The site on the HicB-like antitoxin domain-containing protein from unclassified Acidobacteriota posed a mixed chemical problem: a binder had to cover an exposed strand and a partly nonpolar helix face while accommodating the acidic side chains around them.

The target sequence was: MGGARTMDYPVLLTPDDNNTIRVSFPDFPEAHTFGDTTDEALVRAKDALATVIDAYIKDRRPVPRPSTRTADHLVRLPALTCSKIQLYETMRVRKVRKSDLAKLLNWHLPQVDRLIDVHHDSRLDQIEAAFSAMGKRLIFSVEDFEADSIKRALQASTRAAKATPRSRRTVRGRKAGAASTR

The starting binder, a nanobody, was: EVQLQASGGGFVQPGGSLRLSCAASGYTVSDYNSGWFRQAPGKEREFVSAIVGGGGERTYYADSVKGRFTISRDNSKNTVYLQMNSLRAEDTATYYCAPPTSRPHLILAGVFDYWGQGTQVTVSS

Modelled complex:
Amino acid sequence: MGGARTMDYPVLLTPDDNNTIRVSFPDFPEAHTFGDTTDEALVRAKDALATVIDAYIKDRRPVPRPSTRTADHLVRLPALTCSKIQLYETMRVRKVRKSDLAKLLNWHLPQVDRLIDVHHDSRLDQIEAAFSAMGKRLIFSVEDFEADSIKRALQASTRAAKATPRSRRTVRGRKAGAASTR
Amino acid sequence: EVQLQASGGGFVQPGGSLRLSCAASGYTVSDYNSGWFRQAPGKEREFVSAIVGGGGERTYYADSVKGRFTISRDNSKNTVYLQMNSLRAEDTATYYCAPPTSRPHLILAGVFDYWGQGTQVTVSS
Repeated sequence: MGGARTMDYPVLLTPDDNNTIRVSFPDFPEAHTFGDTTDEALVRAKDALATVIDAYIKDRRPVPRPSTRTADHLVRLPALTCSKIQLYETMRVRKVRKSDLAKLLNWHLPQVDRLIDVHHDSRLDQIEAAFSAMGKRLIFSVEDFEADSIKRALQASTRAAKATPRSRRTVRGRKAGAASTR
Repeated sequence: EVQLQASGGGFVQPGGSLRLSCAASGYTVSDYNSGWFRQAPGKEREFVSAIVGGGGERTYYADSVKGRFTISRDNSKNTVYLQMNSLRAEDTATYYCAPPTSRPHLILAGVFDYWGQGTQVTVSS
């Protein structure tokens, strides 16, 4: 992930006649998905965003940046996905072809393909090496974020601690998964 | 391997009707969400209609076409249709059917090479 910029895309959820939710994407008007609940719709929105961005990368188009409009729902892309988008955009802006980067890294072309494939779980050290080959340093930060699920877990743990001193719930914090993503 | 052939466009007077067809091969149409998009000259591609795959028959329409357009699917012909009634000048556009994506729940138009030429609908007096 380059810089402090986040990839929080607004999504519009519109209830429809069949107790379903239509999802539209202001930054990707060509993409639509649907869900039966708000939670399902938002999960599908995240998956749809990754898929449509992958299509932009494969078609060698600029990836639309998240619009700044106020929305009831923002979908944040994972940090690894953001780093792959930034790598692709750096290559595109600097006119570095995949073959050029492969030569700079002494890699085979498919290894570079995987670095900009948003569905591939790439290693962070390979992402960092690719940025370094283009004279860039990957910088990241971690900040506090209180999702409703974390708030509910903390409230439930407090209630359980009062009612049952022997046991308690632990709120899962940041990323057991990815030091970075990560 | 995946092929989509949109057809049925033409010239029509305001108030007229047309039926568009999207014949698909290389995949089973009923397993995926299917949809229609359109693009007028100088404008961005816009959503027109969708029909749910995976056992549902729910349909969705852009507000501008609700009540006038009907999407349907014939699984025996692996074909999606768009019945367009009460046509207006603003419906003039090239109409595209959306190809399947790697995610059956997603309808995506405009970023794949084979979304092709589409079919032209021209509404004028």

All structures and binding outcomes were computed, and none was tested experimentally. Residues were numbered sequentially along each chain, without an antibody numbering scheme.

In the starting model, the binder's CDR3 ran between target strand residues Thr33 and Phe34 and the helix spanning Arg44 to Asp59. Binder Ile107 and Ala109 formed backbone hydrogen bonds with target His32 and Glu30, while CDR2 and framework aromatics covered the adjoining surface.

As a result of R58K/H105N/G110I, predicted affinity decreased relative to the start. Binder Arg58 had formed a salt bridge with target Asp36, and binder His105 had hydrogen-bonded to target Thr33 and Asp47, whereas Gly110 had no stable partner. Shorter side chains may have missed those bonds, but the variant could not be placed reliably and was dropped.

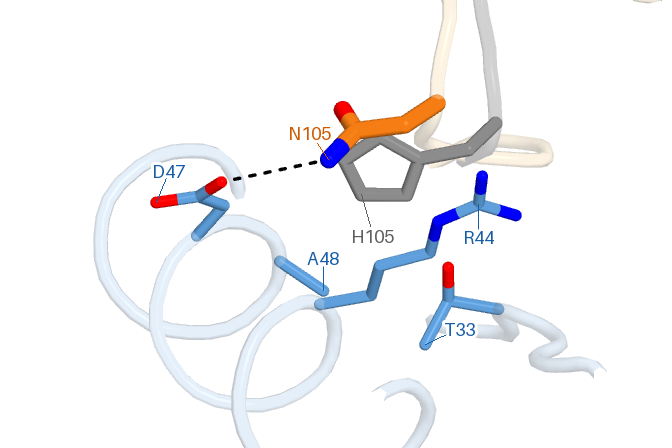
H105N is shown with target Thr33, Arg44 and Asp47, with the old side chain gray, the new one orange and target residues blue. Throughout, dashed lines are the polar contacts of just the one model drawn; only those that persist from model to model count as bonds in the text.

What L108E did to predicted binding was weaken it. Binder Leu108 had rested against target Glu30, Ala31 and Val52. No dependable structure emerged, but a carboxylate there would probably lose its hydration while facing another negative charge.

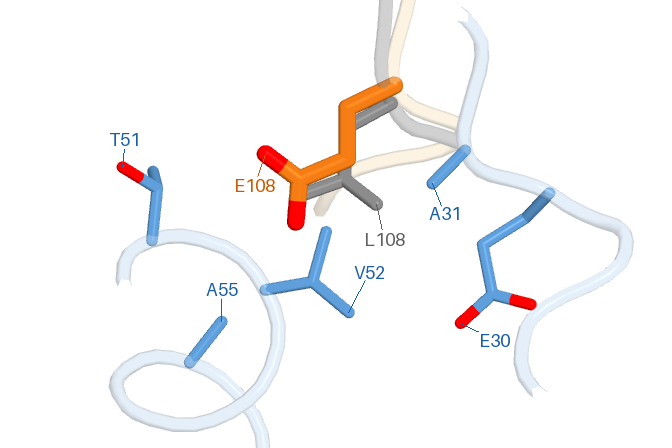
L108E is shown with target Glu30, Ala31 and Val52.

A50V/R58N/L106I rendered the binder less potent than the start in the prediction. Binder Ala50 had touched target Phe34, and binder Leu106 had lain on target Ala48 and Thr51. Beta-branching may have fitted poorly, and asparagine could not keep Arg58's salt bridge, but the uncertain binding geometry left the cause open.

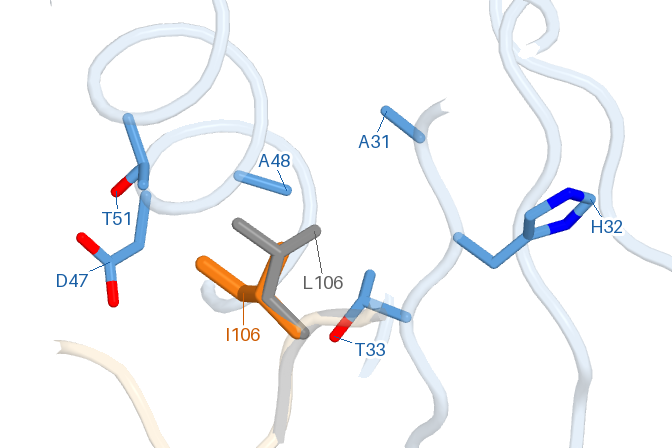
L106I is shown with target Ala48 and Thr51.

When the binder took on R103L/L106E/L108I, the result was a large predicted loss of binding. The mutations removed the arginine paired with target Asp47, introduced an acid near that same aspartate and reshaped binder residue 108. Charge repulsion was plausible, although the complex was too uncertain to show it. The start remained the best design so far.

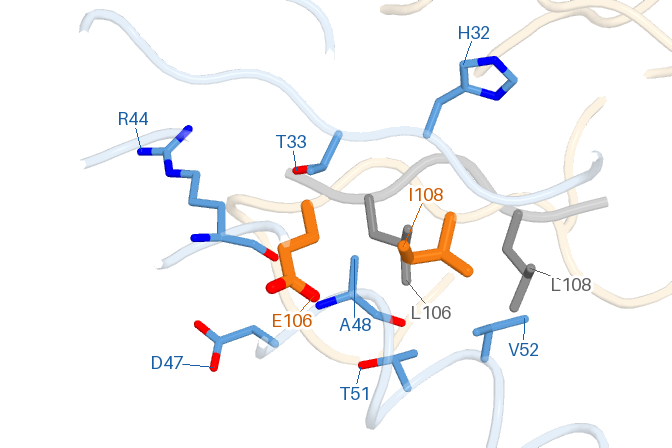
L106E/L108I is shown with target Asp47, Ala48, Thr51 and Val52.

As a result of I107L/F112R, predicted affinity increased, and both mutations were carried forward. Binder Leu107 kept the backbone bond to target His32 and the contact with Phe34. Where binder Phe112 had lacked a lasting contact, Arg112 formed a salt bridge with target Asp59, perhaps offsetting repulsion from the binder's Asp113. Binder His105 also reached target Ala48. The step did not separate the two mutations' contributions.

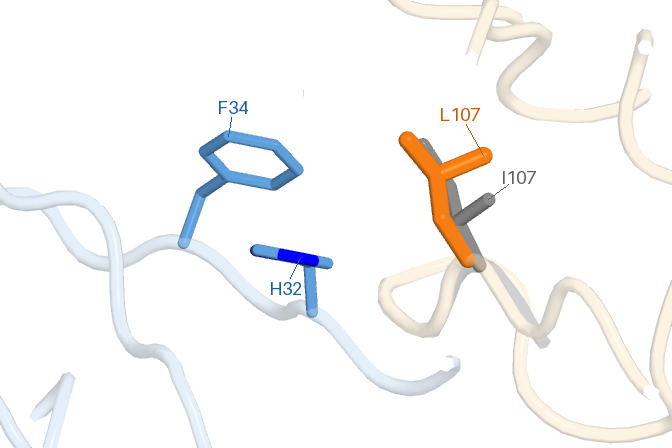
I107L is shown with target His32 and Phe34.

The effect of R58G was to strengthen predicted binding, and it was retained. Arginine had contacted target Thr20 and paired with Asp36, whereas glycine only grazed Asn18. The contacts did not explain the gain, but they showed that this salt bridge was dispensable in the model.

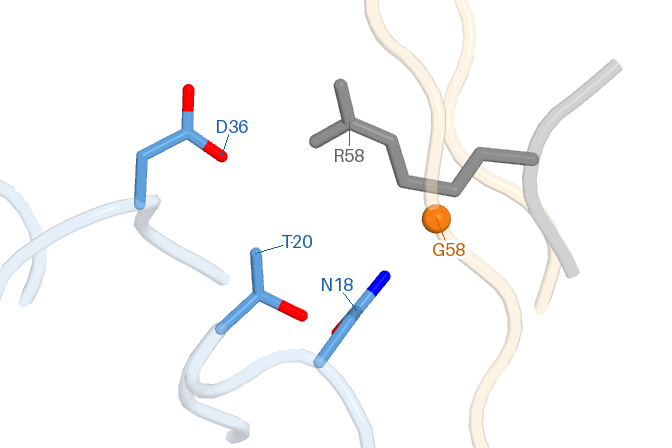
R58G is shown with target Asn18, Thr20 and Asp36.

T59H left predicted potency about equal to that of the best design so far and was not adopted. Threonine had brushed target Asp16, and histidine added only a glancing contact with Asn18, consistent with a peripheral position.

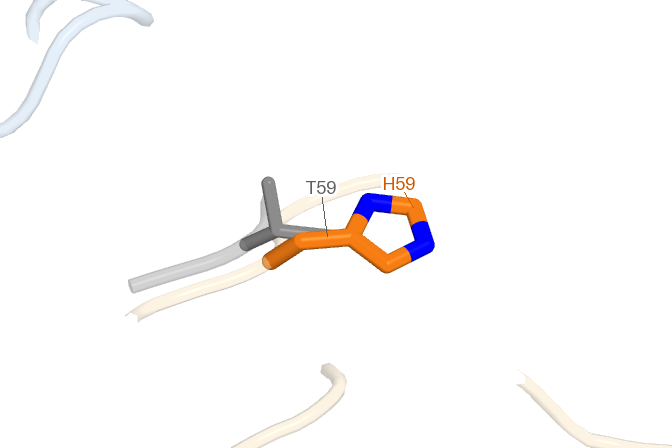
T59H is shown with no target residue near enough to be drawn.

With N33I/T59Y/A109R, the result was a large loss of predicted binding. Binder Ile33 pressed on target Phe34, which asparagine had only skimmed, and binder Tyr59 stayed peripheral. Binder Arg109 preserved the contacts with target Glu30 without gaining a salt bridge, while binder His105 lost target Ala48. These small shifts did not account for so large a decline.

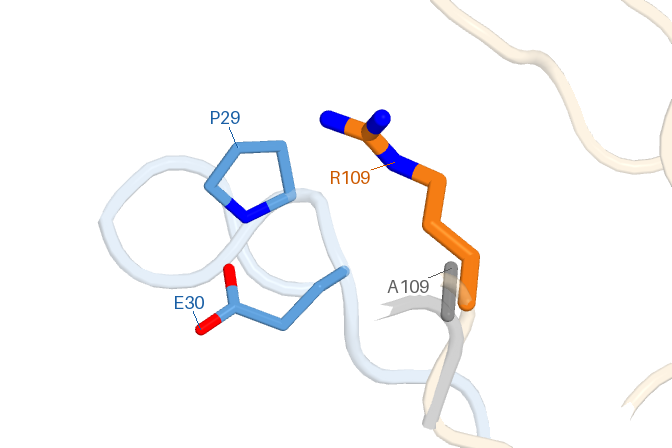
A109R is shown with target Pro29 and Glu30.

As a result of N33W/L107M, computed affinity fell sharply. Binder Asn33 and Leu107 had both bordered target Phe34, so a bulky indole and a longer, flexible methionine may have crowded that ring. No trustworthy arrangement was obtained to check this inference.

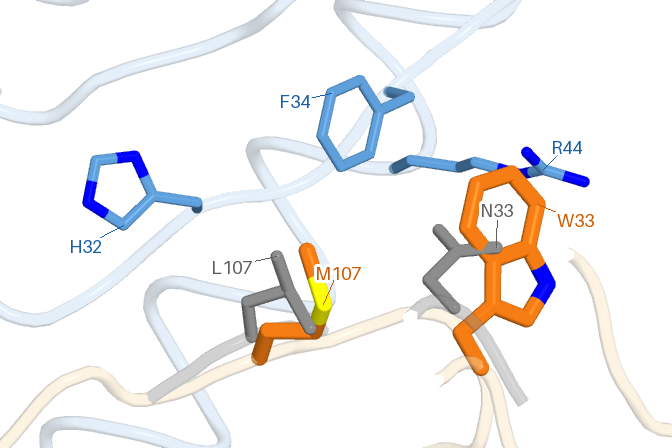
N33W/L107M is shown with target His32, Phe34 and Arg44.

What A50S/L107I/L108V did to predicted binding was weaken it greatly. Binder Ser50 and Ile107 preserved their predecessors' contacts, but Val108 no longer reached target Val52. A side chain too short to span from the target's loop to its helix was one plausible cause, and a hydroxyl beside target Phe34 or branching at binder position 107 may also have contributed.

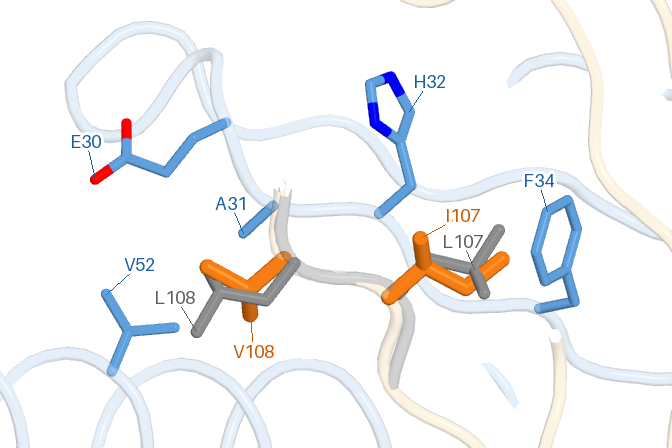
L107I/L108V is shown with target Glu30, His32, Phe34 and Val52.

G56S/G58R/L108F rendered the binder more potent in the prediction and gave the new best design so far. Binder Phe108 retained target Glu30, Ala31 and Val52 and added Ala55, suggesting that the ring filled this largely nonpolar space more completely. Binder Ser56 had no stable partner, and the restored Arg58 met target Thr20 without its former salt bridge. Nearby, binder Phe37 and Leu107 gained packing against target Glu30 and His32, respectively, while binder Phe47 left target Phe34. No mutation could be credited alone.

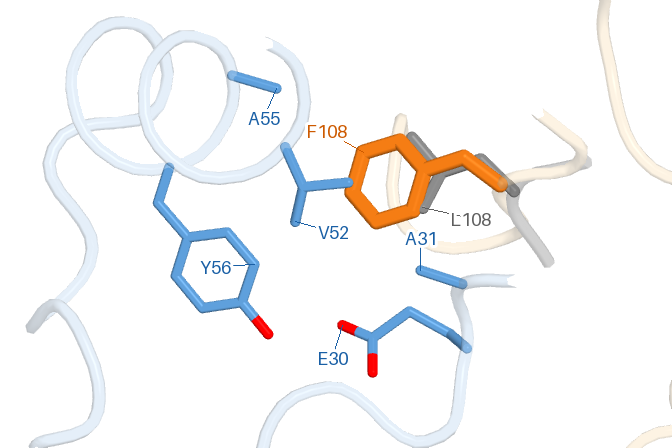
L108F is shown with target Glu30, Ala31, Val52 and Ala55.

When the binder took on N33D/L107I, predicted binding dropped steeply. Binder Asp33 lost the light touch on target Phe34, and Ile107 kept its backbone bond to target His32 but no longer packed against it. Hydrogen bonds from binder His105 to target Thr33 and Asp47, and from binder Tyr60 to target Thr20, also disappeared. New contacts, including a salt bridge from binder Asp63 to target Arg22, evidently did not compensate.

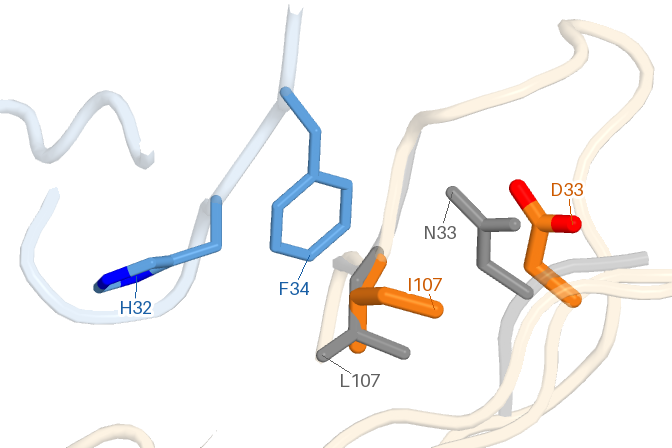
N33D/L107I is shown with target His32 and Phe34.

Following L106V/A109L, predicted affinity held, and neither mutation was kept. Binder Val106 retained target Ala48 but gave up Thr51 and Val52, while the binder's own Val52 gained contact with target Phe34. Binder Leu109 kept the bond to target Glu30, as expected for an interaction made through the backbone.

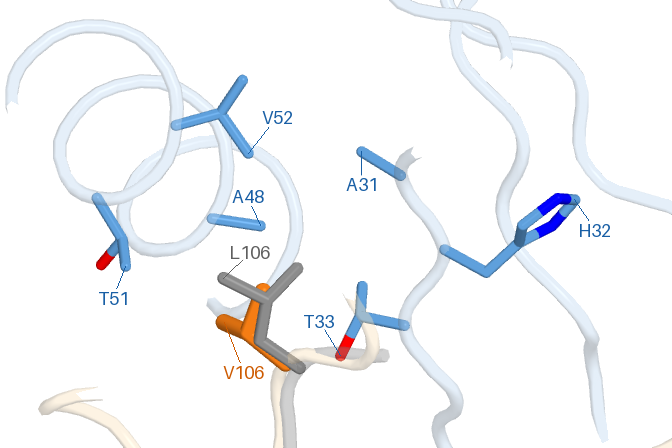
L106V is shown with target Ala48, Thr51 and Val52.

What V52T/Y114R did to predicted binding was leave it essentially as it was, and the pair was set aside. Binder Thr52 gained contact with target Phe34 without evident benefit, and binder position 114 engaged the target neither as tyrosine nor as arginine.

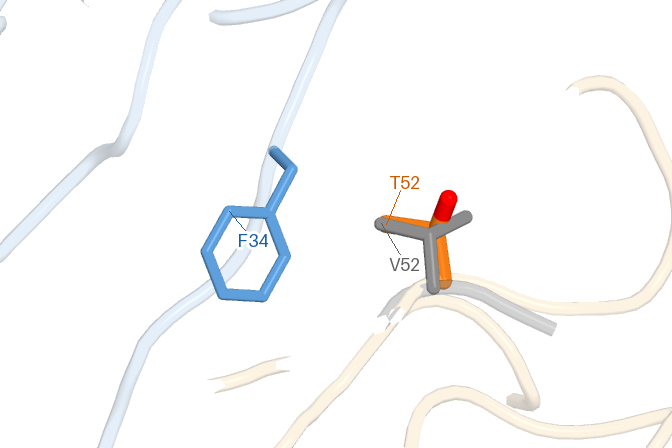
Binder mutation V52T is shown with target Phe34.

N33D alone rendered the binder far less potent in the prediction than the best design so far. Its contact with target Phe34 again vanished, binder Arg58 lost target Thr20, and binder Tyr60 lost its packing with target Asp16 and its hydrogen bond to Thr20. Because aspartate nearly matches asparagine in size, the added charge or missing amide donor probably disturbed the neighboring interface. The step showed that N33D could cause a large loss without L107I.

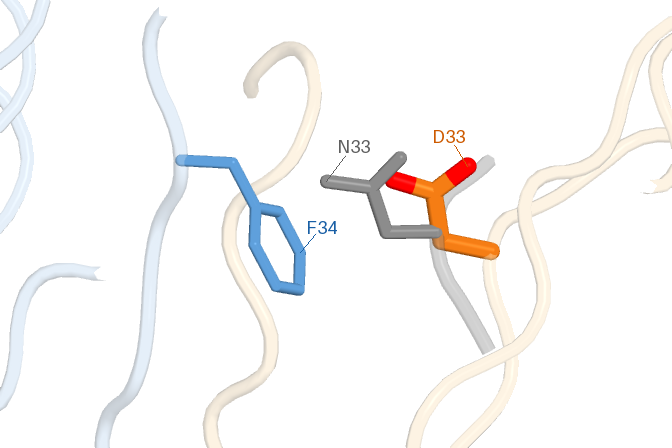
N33D is shown with target Phe34.

With R103K/L106V/D113G, the result was a loss of predicted binding. Binder Lys103 kept the salt bridge to target Asp47 but lost Thr51, and binder Val106 lost target Val52. Gly113 removed a like charge near target Asp59, and binder Ala109 gained packing against target Glu30, but thinner coverage of the helix may have outweighed both.

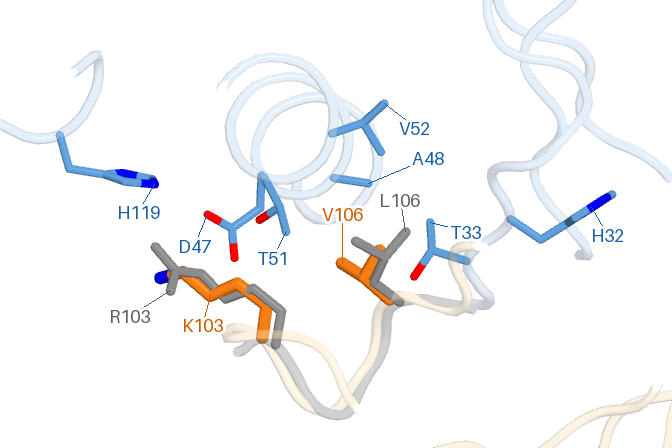
R103K/L106V is shown with target Asp47, Ala48, Thr51 and Val52.

The best design overall carried G56S/I107L/L108F/F112R and was predicted to bind far better than the start, with a confidently modelled interface. Its sequence was: EVQLQASGGGFVQPGGSLRLSCAASGYTVSDYNSGWFRQAPGKEREFVSAIVGGGSERTYYADSVKGRFTISRDNSKNTVYLQMNSLRAEDTATYYCAPPTSRPHLLFAGVRDYWGQGTQVTVSS

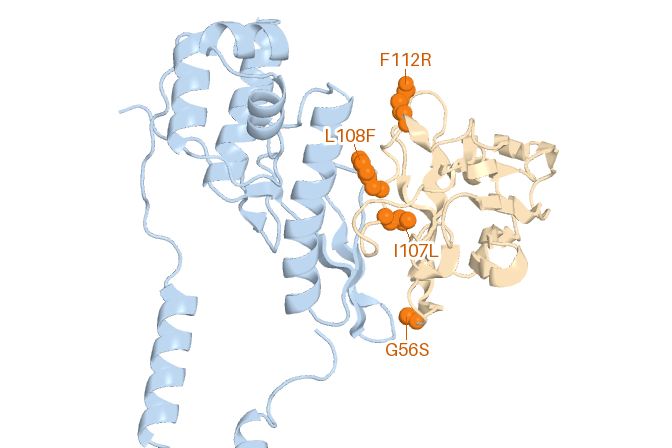
The final complex is shown with the target pale blue, the binder pale orange and side chains that differ from the start as orange spheres.

The predictions favored a CDR3 anchored by backbone bonds from positions 107 and 109 to target His32 and Glu30, with leucine at 107 and a large nonpolar residue at 108 reaching the helix. Binder position 106 suited an aliphatic side chain, while Arg103 and His105 supplied charge and hydrogen bonds to target Asp47. Binder Phe37, Phe47, Ala50 and Tyr60 covered the neighboring strands and loops. Binder Arg112 accompanied a gain, although its salt bridge was absent from the final model, and position 58 needed no salt bridge. The clearest things to avoid were acids at binder positions 33 and 108. Every variant that replaced Asn33 fared far worse, so the predictions favored keeping it despite its minimal contact with the target.